Q: What surface of the target does this nanobody cover?

A: The target is a DUF402 domain-containing protein from Bacilli. The nanobody covers an exposed strand edge, a cluster of hydrophobic side chains, a basic loop and an acidic helix. Nothing here comes from an assay: the structures and all changes in binding are a model's predictions.

Q: Here is the target: MVTMKYGSRSDWKRILERRYIESFVEEKSFKGHLTLLQMLKVTEPLHVTYGNTSLCIVDDGYYWMQYFPEKGHYSVTTMLDSEGHIIQWYIDICLRVGYNPDKGPWLDDLILDIVVLPDGQLIELDVDEFMIAKSENLLSESEVELATHEFNRLIEEISQQRFSLLTETARHFEELKKKLTSS

And the starting nanobody: DVQLVESGGGLVNPGGSLRLSCAASGRTFSTSDMGWFRQAPGKEREFVVAITSNGIILDAVSLEGRFTISRDNAKNTVYLQINSLRPEDTAVYYCASMTGLFDYSDNYPELVDYWGQGTLVTVSS

Computed backbone of the complex, before any changes:
């Protein structure tokens, strides 16, 4: 199942008050749209638990910063608490990214996801769902090959500490936060 | 194709505990995300907690750890342990099989593939 996802999260009912900014970035490590969503007030917090580790990923004042690369088949969402500490990186595997003049940058989700924790732990998501979609021909042969290749490539790069985008997130966050507060 | 049958509901005193069970029949339980929702009288059905096929849990902190989900893939069963029960927890509790849990959107009912029939939990004074 391929689902379009937007960085703005404009349809989320849980966010009662928000600030949102888009920027286009052109650097050696990243070229594409970069979004920052600040959730000033939410209806309730949201927790995720990986084994023995529980993380709050949504609460008042939290930030989600999302990368939409022009090249490649992924998107990275950096989730940060109200003080700017990184909670996790969430990586969507996607067919492509795009831009909507009214809703902003988006991605075509290809099911597979990767979570990276600040301690370096890597968690693979929705592998079973992806295998079902493959076996039921809900994805084309080319989509399956593309998603599998990108998923494995990213896992290898992250495991070898070669996915430099993750090391740039603190700097990008501070730059976008300045723009968010000055507008 | 898939049938979900909840059990374990009933009448309990405030501060008590209850364990709900959801037995799944049909195919693909071990590969489905499973969740619990509830619907109090006159209110919309609301998300409580969910667990992925590989054991990752997503929950609403407003319930502050009083609700614990677990799954037993060998028995095709998902459980909801409810502790420190309060009158406002009175609701019909629904088991659900789900797809796409980790998009984190708040349209959780739209992610549900199959609903159970529900089990009533009543918390009295």
């Amino acid at each position: 199942m391929v689902t379009m996802k937007y960085g703005s999260r404009s349809d989320w009912k849980r966010i009662l008050e928000r600030r949102y900014i888009e920027s286009f970035v052109e650097e050696k490590s990243f070229k594409g749209h970069l979004t920052l969503l600040q959730m000033l007030k939410v209806t309730e917090p949201l927790h995720v638990t990986y084994g023995n580790t529980s993380l709050c990923i949504v609460d008042d004042g939290y930030y989600w910063m999302q990368y939409f690369p022009e090249k490649g088949h992924y998107s990275v969402t950096t989730m940060l608490d109200s003080e700017g500490h990184i909670i996790q990186w969430y990586i969507d595997i996607c067919l492509r990214v795009g831009y909507n003049p009214d809703k902003g940058p988006w991605l075509d989700d290809l099911i597979l996801d990767i979570v990276v924790l600040p301690d370096g732990q890597l968690i693979e998501l929705d592998v079973d769902e992806f295998m079902i979609a493959k076996s039921e021909n809900l994805l084309s042969e080319s989509e399956v090959e593309l998603a599998t290749h990108e998923f494995n490539r990213l896992i290898e790069e992250i495991s070898q500490q070669r996915f430099s985008l993750l090391t740039e997130t603190a700097r990008h966050f501070e730059e976008l936060k300045k723009k968010l507060t000055s507008s | 194709d898939v049938q979900l049958v909840e059990s374990g509901g009933g009448l309990v005193n405030p501060g008590g505990s209850l364990r709900l069970s959801c037995a799944a029949s049909g195919r693909t339980f071990s590969t489905s995300d499973m969740g619990w929702f509830r619907q109090a009288p006159g209110k919309e059905r609301e998300f409580v907690v969910a667990i992925t096929s590989n054991g990752i849990i997503l929950d609403a902190v407003s319930l502050e750890g009083r609700f614990t989900i677990s799954r037993d893939n060998a028995k095709n069963t998902v459980y909801l342990q409810i502790n420190s029960l309060r009158p406002e927890d009175t609701a019909v509790y629904y088991c659900a099989s789900m797809t796409g849990l980790f998009d984190y959107s708040d349209n959780y009912p739209e992610l549900v593939d199959y609903w159970g029939q529900g089990t009533l939990v009543t918390v009295s004074s």

Numbering runs sequentially along each chain, without an antibody scheme. Each step mutates the template, meaning the best design so far. What does D59L in the binder's CDR2 do?

A: Predicted binding is reduced. Leucine keeps the backbone hydrogen bond to target H47, while binder F102 loses its packing against target L125. The position may prefer a polar side chain.

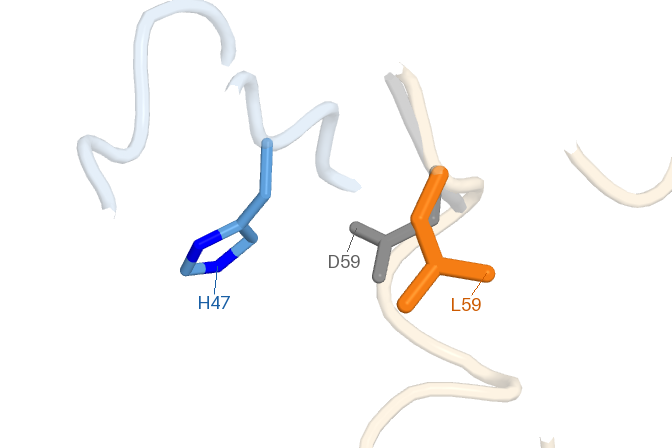
Binder D59L beside target H47, with the old side chain gray, the new one orange and target residues blue. The close-ups each come from a single predicted structure, whose polar contacts are dashed; the text goes by what most predictions agree on, which may be fewer bonds.

Q: And D59I?

A: It is also predicted to be harmful. The backbone bond to target H47 survives, but binder Y108 loses its hydrogen bond to target R14. Isoleucine usually suits strands, so losing aspartate's polarity or charge is the likelier problem.

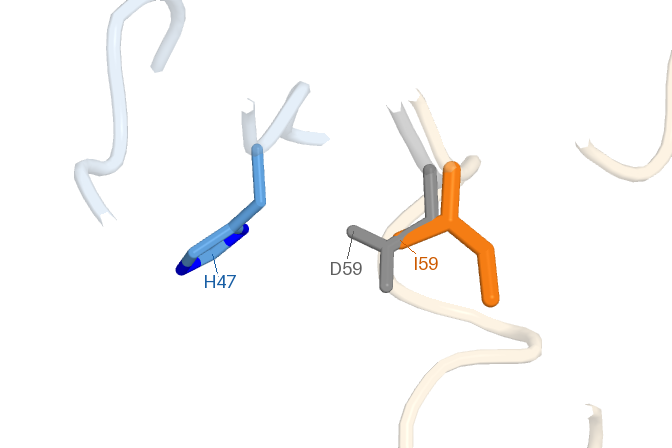
Binder D59I beside target H47.

Q: What about Y108K in CDR3?

A: The calculation strongly disfavors it. Tyrosine hydrogen-bonds to target R14, whereas the lysine variant cannot be placed reliably. A positive charge near that arginine is plausibly repelled.

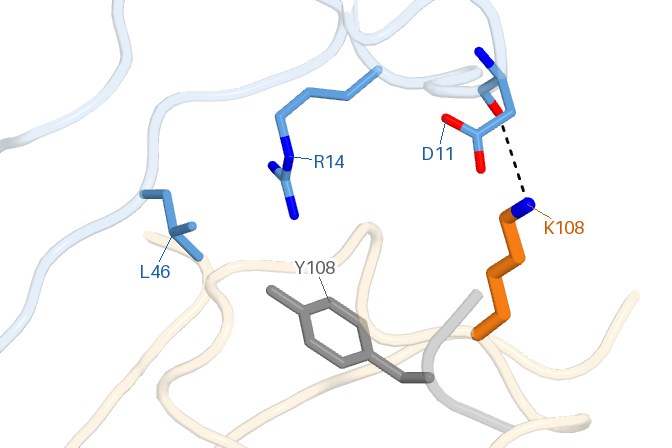
Binder Y108K with target D11, R14 and L46.

Q: How does L58A in CDR2 fare?

A: Predicted binding falls sharply. Leucine rests against target L46 and V48, and with alanine no dependable complex emerges. A methyl group is probably too small to cover that hydrophobic patch.

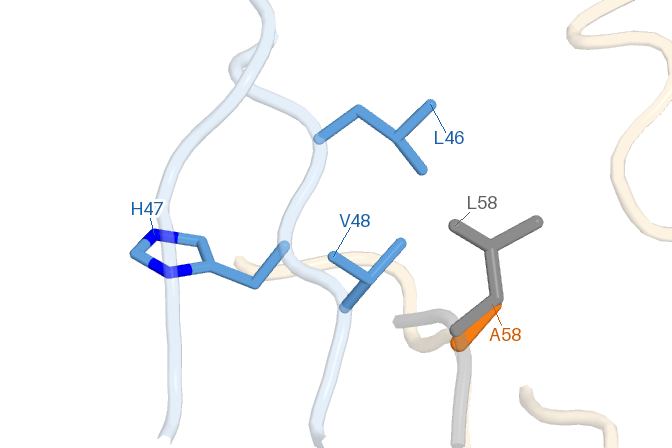
Binder L58A with target L46, H47 and V48.

Q: And a larger residue, L58Y?

A: This too is predicted to be very harmful. The binding arrangement becomes uncertain, suggesting that a bulky ring cannot reproduce leucine's fit against target L46 and V48.

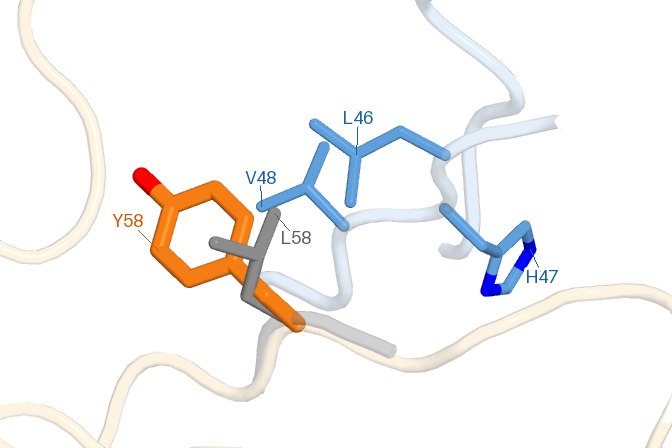
Binder L58Y with target L46, H47 and V48.

Q: What happens with Y104H in CDR3?

A: It is predicted to diminish binding greatly. Tyrosine nestles among target W12, L46, I57, W64, M79 and Y90; with histidine, the model finds no convincing placement. The smaller, more polar ring probably fills this pocket poorly.

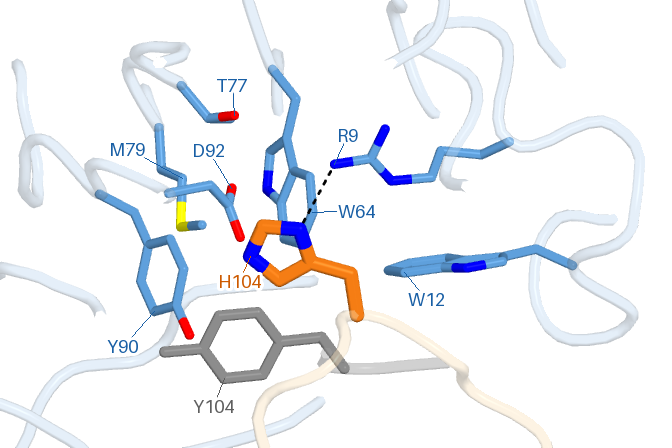
Binder Y104H with target residues including W12, W64, M79 and Y90.

Q: What does I57L in CDR2 do?

A: The calculation disfavors it. Leucine keeps the backbone bond to target T49 and adds packing there, but binder Y108 loses its bond to target R14. Isoleucine's beta-branching may better support the extended backbone needed for strand pairing.

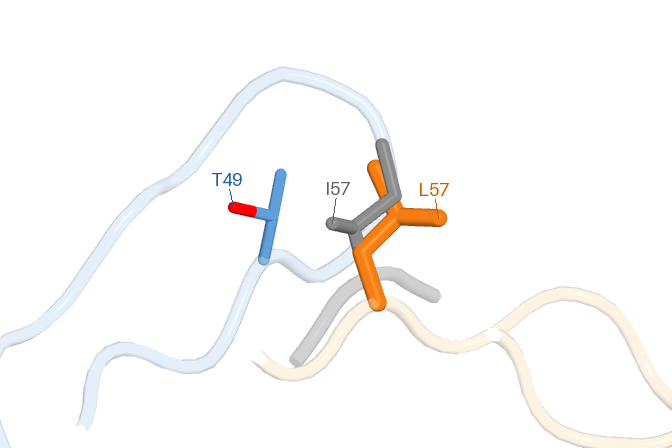
Binder I57L beside target T49.

Q: How about L58H?

A: Predicted binding is greatly reduced, and no trustworthy pose remains. Together with alanine and tyrosine, histidine suggests that target L46 and V48 want both leucine's shape and its nonpolar character.

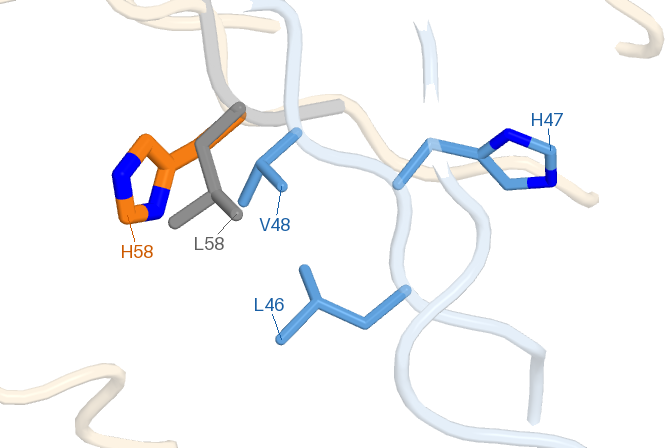
Binder L58H with target L46, H47 and V48.

Q: What comes of T99V in CDR3?

A: Predicted binding is essentially unchanged. Threonine lies against target E129, while the similarly sized valine makes no lasting contact, so that packing seems to contribute little. The template keeps threonine.

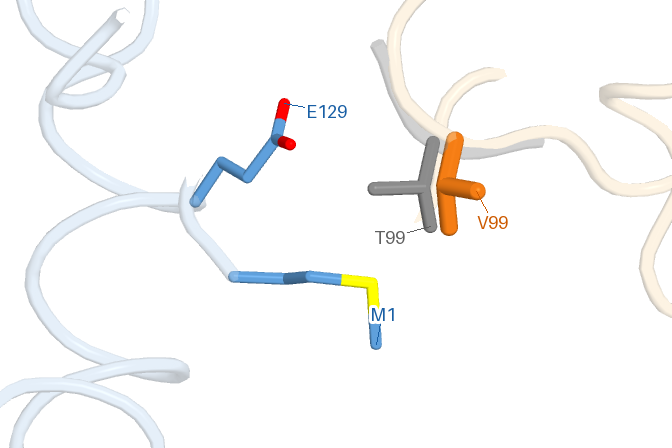
Binder T99V with target M1 and E129.

Q: And T31S in CDR1?

A: It is predicted to be harmless, without a gain. Threonine touches target D128 and I132, serine only I132, so the methyl group appears dispensable. The starting design is still the template.

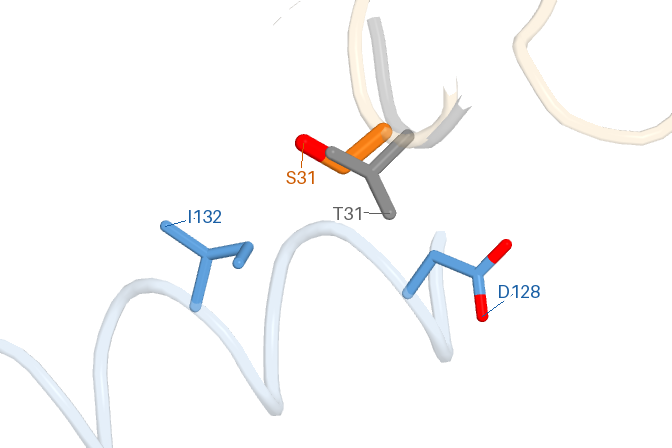
Binder T31S with target D128 and I132.

Q: What does T52N in CDR2 do?

A: Predicted binding is improved, and this becomes the template. Neither residue contacts the target consistently. Elsewhere, binder D106 gains a salt bridge with target R14, though binder D103 approaches the similarly charged target D109. The benefit may be indirect, through loop shape, but the contacts do not settle it.

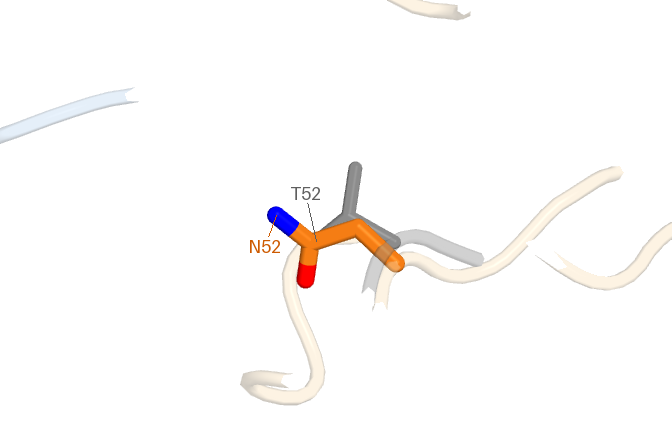
Binder T52N, with no target residue near enough to draw.

Q: On that template, what about D33S in CDR1?

A: It is predicted to boost binding and is carried forward. Aspartate sits near the negative charge of target E129, which neutral serine merely grazes. Relief of repulsion at the acidic helix is the likely reason.

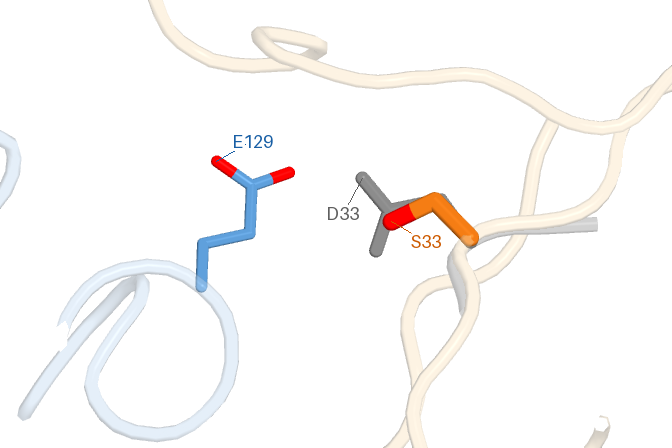
Binder D33S beside target E129.

Q: How does D59L behave in this new background?

A: It is strongly disfavored by the calculation. The backbone bond to target H47 again holds. Despite some new packing elsewhere, binder S62, G100 and F102 lose contacts with target P45, E129 and L125, respectively. A hydrophobic residue here may disturb how the whole nanobody sits.

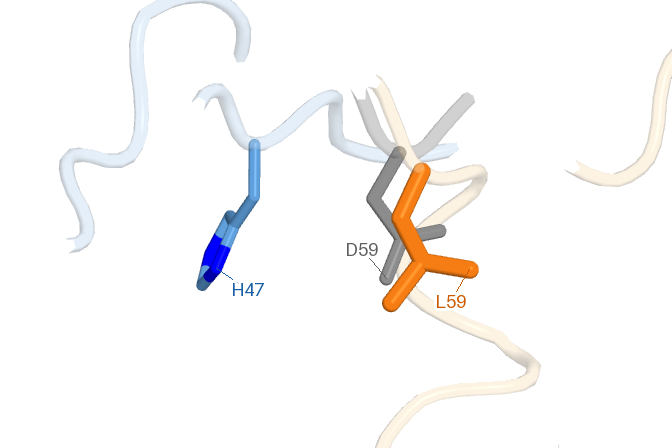
Binder D59L on the updated template, beside target H47.

Q: And I57Q in CDR2?

A: Predicted binding drops. Glutamine retains the backbone bond to target T49 but loses the packing isoleucine makes there in this template. Like leucine, it lacks beta-branching, which may explain both results.

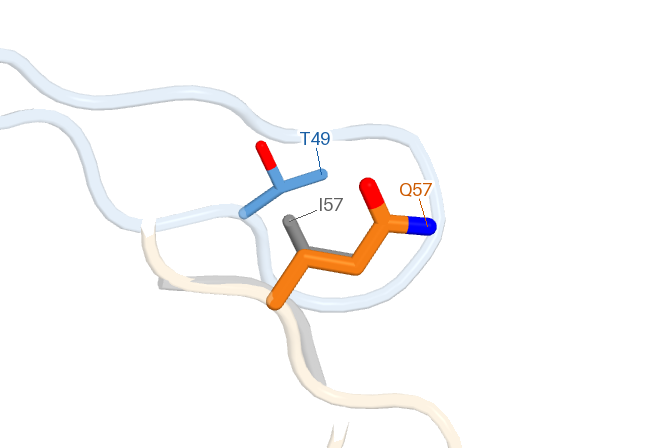
Binder I57Q beside target T49.

Q: What is the effect of Y104N in CDR3?

A: The mutation is predicted to be harmful. Tyrosine fills the hydrophobic pocket and bonds through its backbone to target W12, whereas asparagine holds no stable contact. The nanobody shifts, and binder F102 loses its backbone bond to target Y90. Again, the pocket seems to need a large ring.

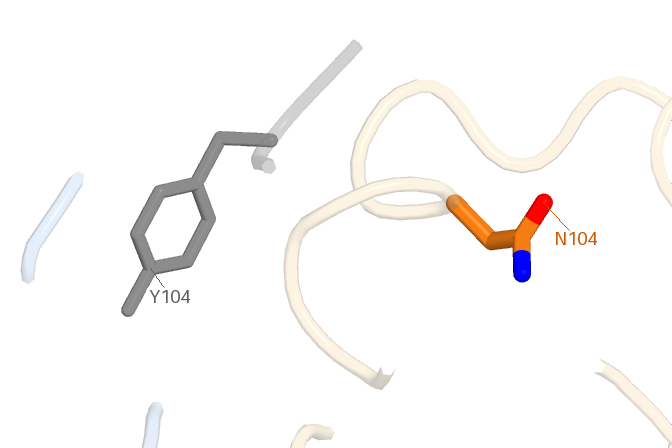
Binder Y104N, with the old binder overlaid on the new pose and no target residue near enough to draw.

Q: What about F102H, in the same loop?

A: Predicted binding is much reduced. Histidine preserves the backbone bond to target Y90 but loses phenylalanine's contact with target L125, and binder Y104 stops packing against target W12. A polar ring is probably a poor partner for that leucine.

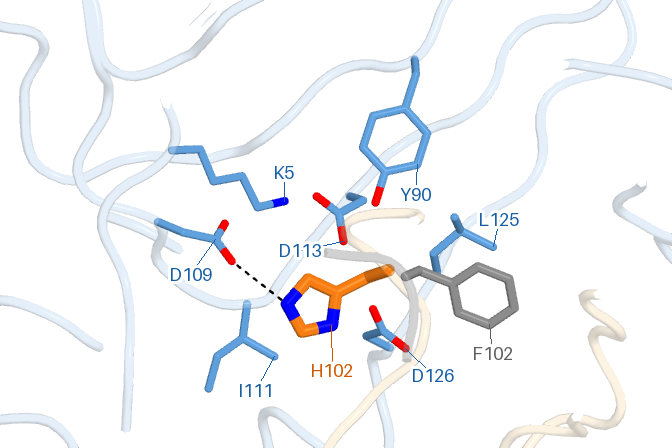
Binder F102H with target residues including Y90 and L125.

Q: How does T99R in CDR3 turn out?

A: The calculation favors it, and it joins the template. Threonine's packing against target E129 gives way to glancing contacts with target E129, E136 and L138. No steady salt bridge appears, so the gain may reflect general attraction to the acidic helix, which valine cannot offer.

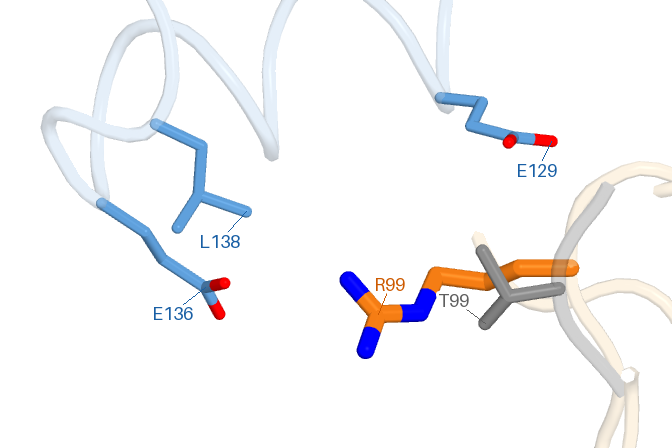
Binder T99R with target E129, E136 and L138.

Q: And T28N in CDR1?

A: Predicted binding stays about the same. Neither side chain engages the target persistently, which fits a neutral result, and the mutation is not kept.

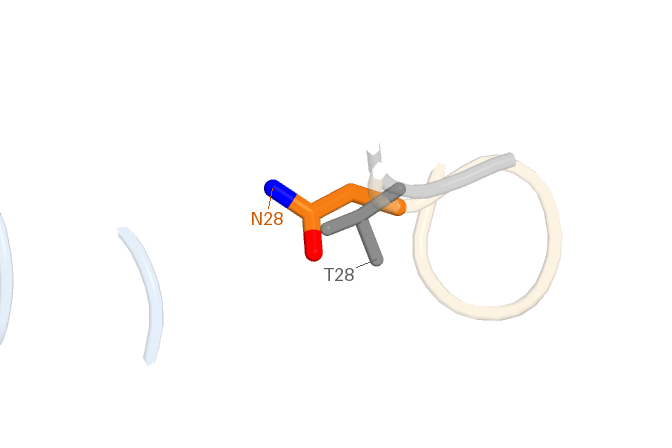
Binder T28N, with no target residue near enough to draw.

Q: Which design is best overall?

A: The one carrying D33S/T52N/T99R. Its predicted binding is greatly improved over the start, and its interface is modelled with confidence.

Its sequence is: DVQLVESGGGLVNPGGSLRLSCAASGRTFSTSSMGWFRQAPGKEREFVVAINSNGIILDAVSLEGRFTISRDNAKNTVYLQINSLRPEDTAVYYCASMRGLFDYSDNYPELVDYWGQGTLVTVSS

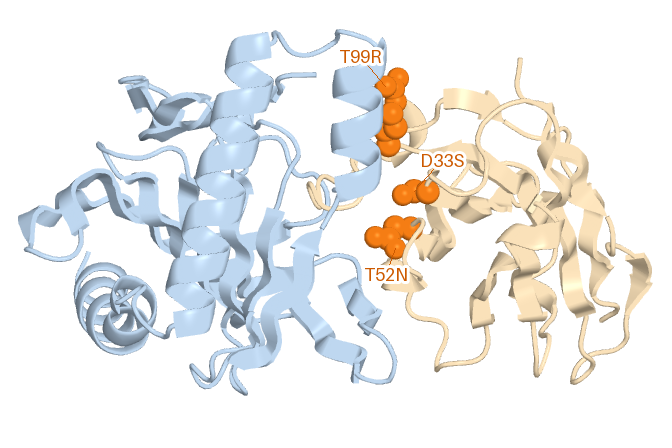
The whole final complex, with the target pale blue, the binder pale orange and the mutated side chains as orange spheres.

Q: So what does this target want from a binder?

A: The predictions favor aromatic anchors in CDR3: binder Y104 in the pocket around target W12, W64 and Y90, and binder F102 against target L125. Binder D106 and Y108 supply polar partners for target R14. Along the target's H47 to T49 strand, the favored binder residues are beta-branched I57, snug nonpolar L58 and polar D59, even though I57 and D59 bond through their backbones.

Facing the acidic helix, the predictions favor neutral serine at binder position 33 and positive arginine at 99. Asparagine at 52 appears to help indirectly, while 28 and 31 tolerate the small polar swaps tried. The changes to avoid, by these calculations, are smaller polar residues at the aromatic anchors, reshaped side chains at 57 or 58, hydrophobic residues at 59, lysine at 108 and a negative charge at 33.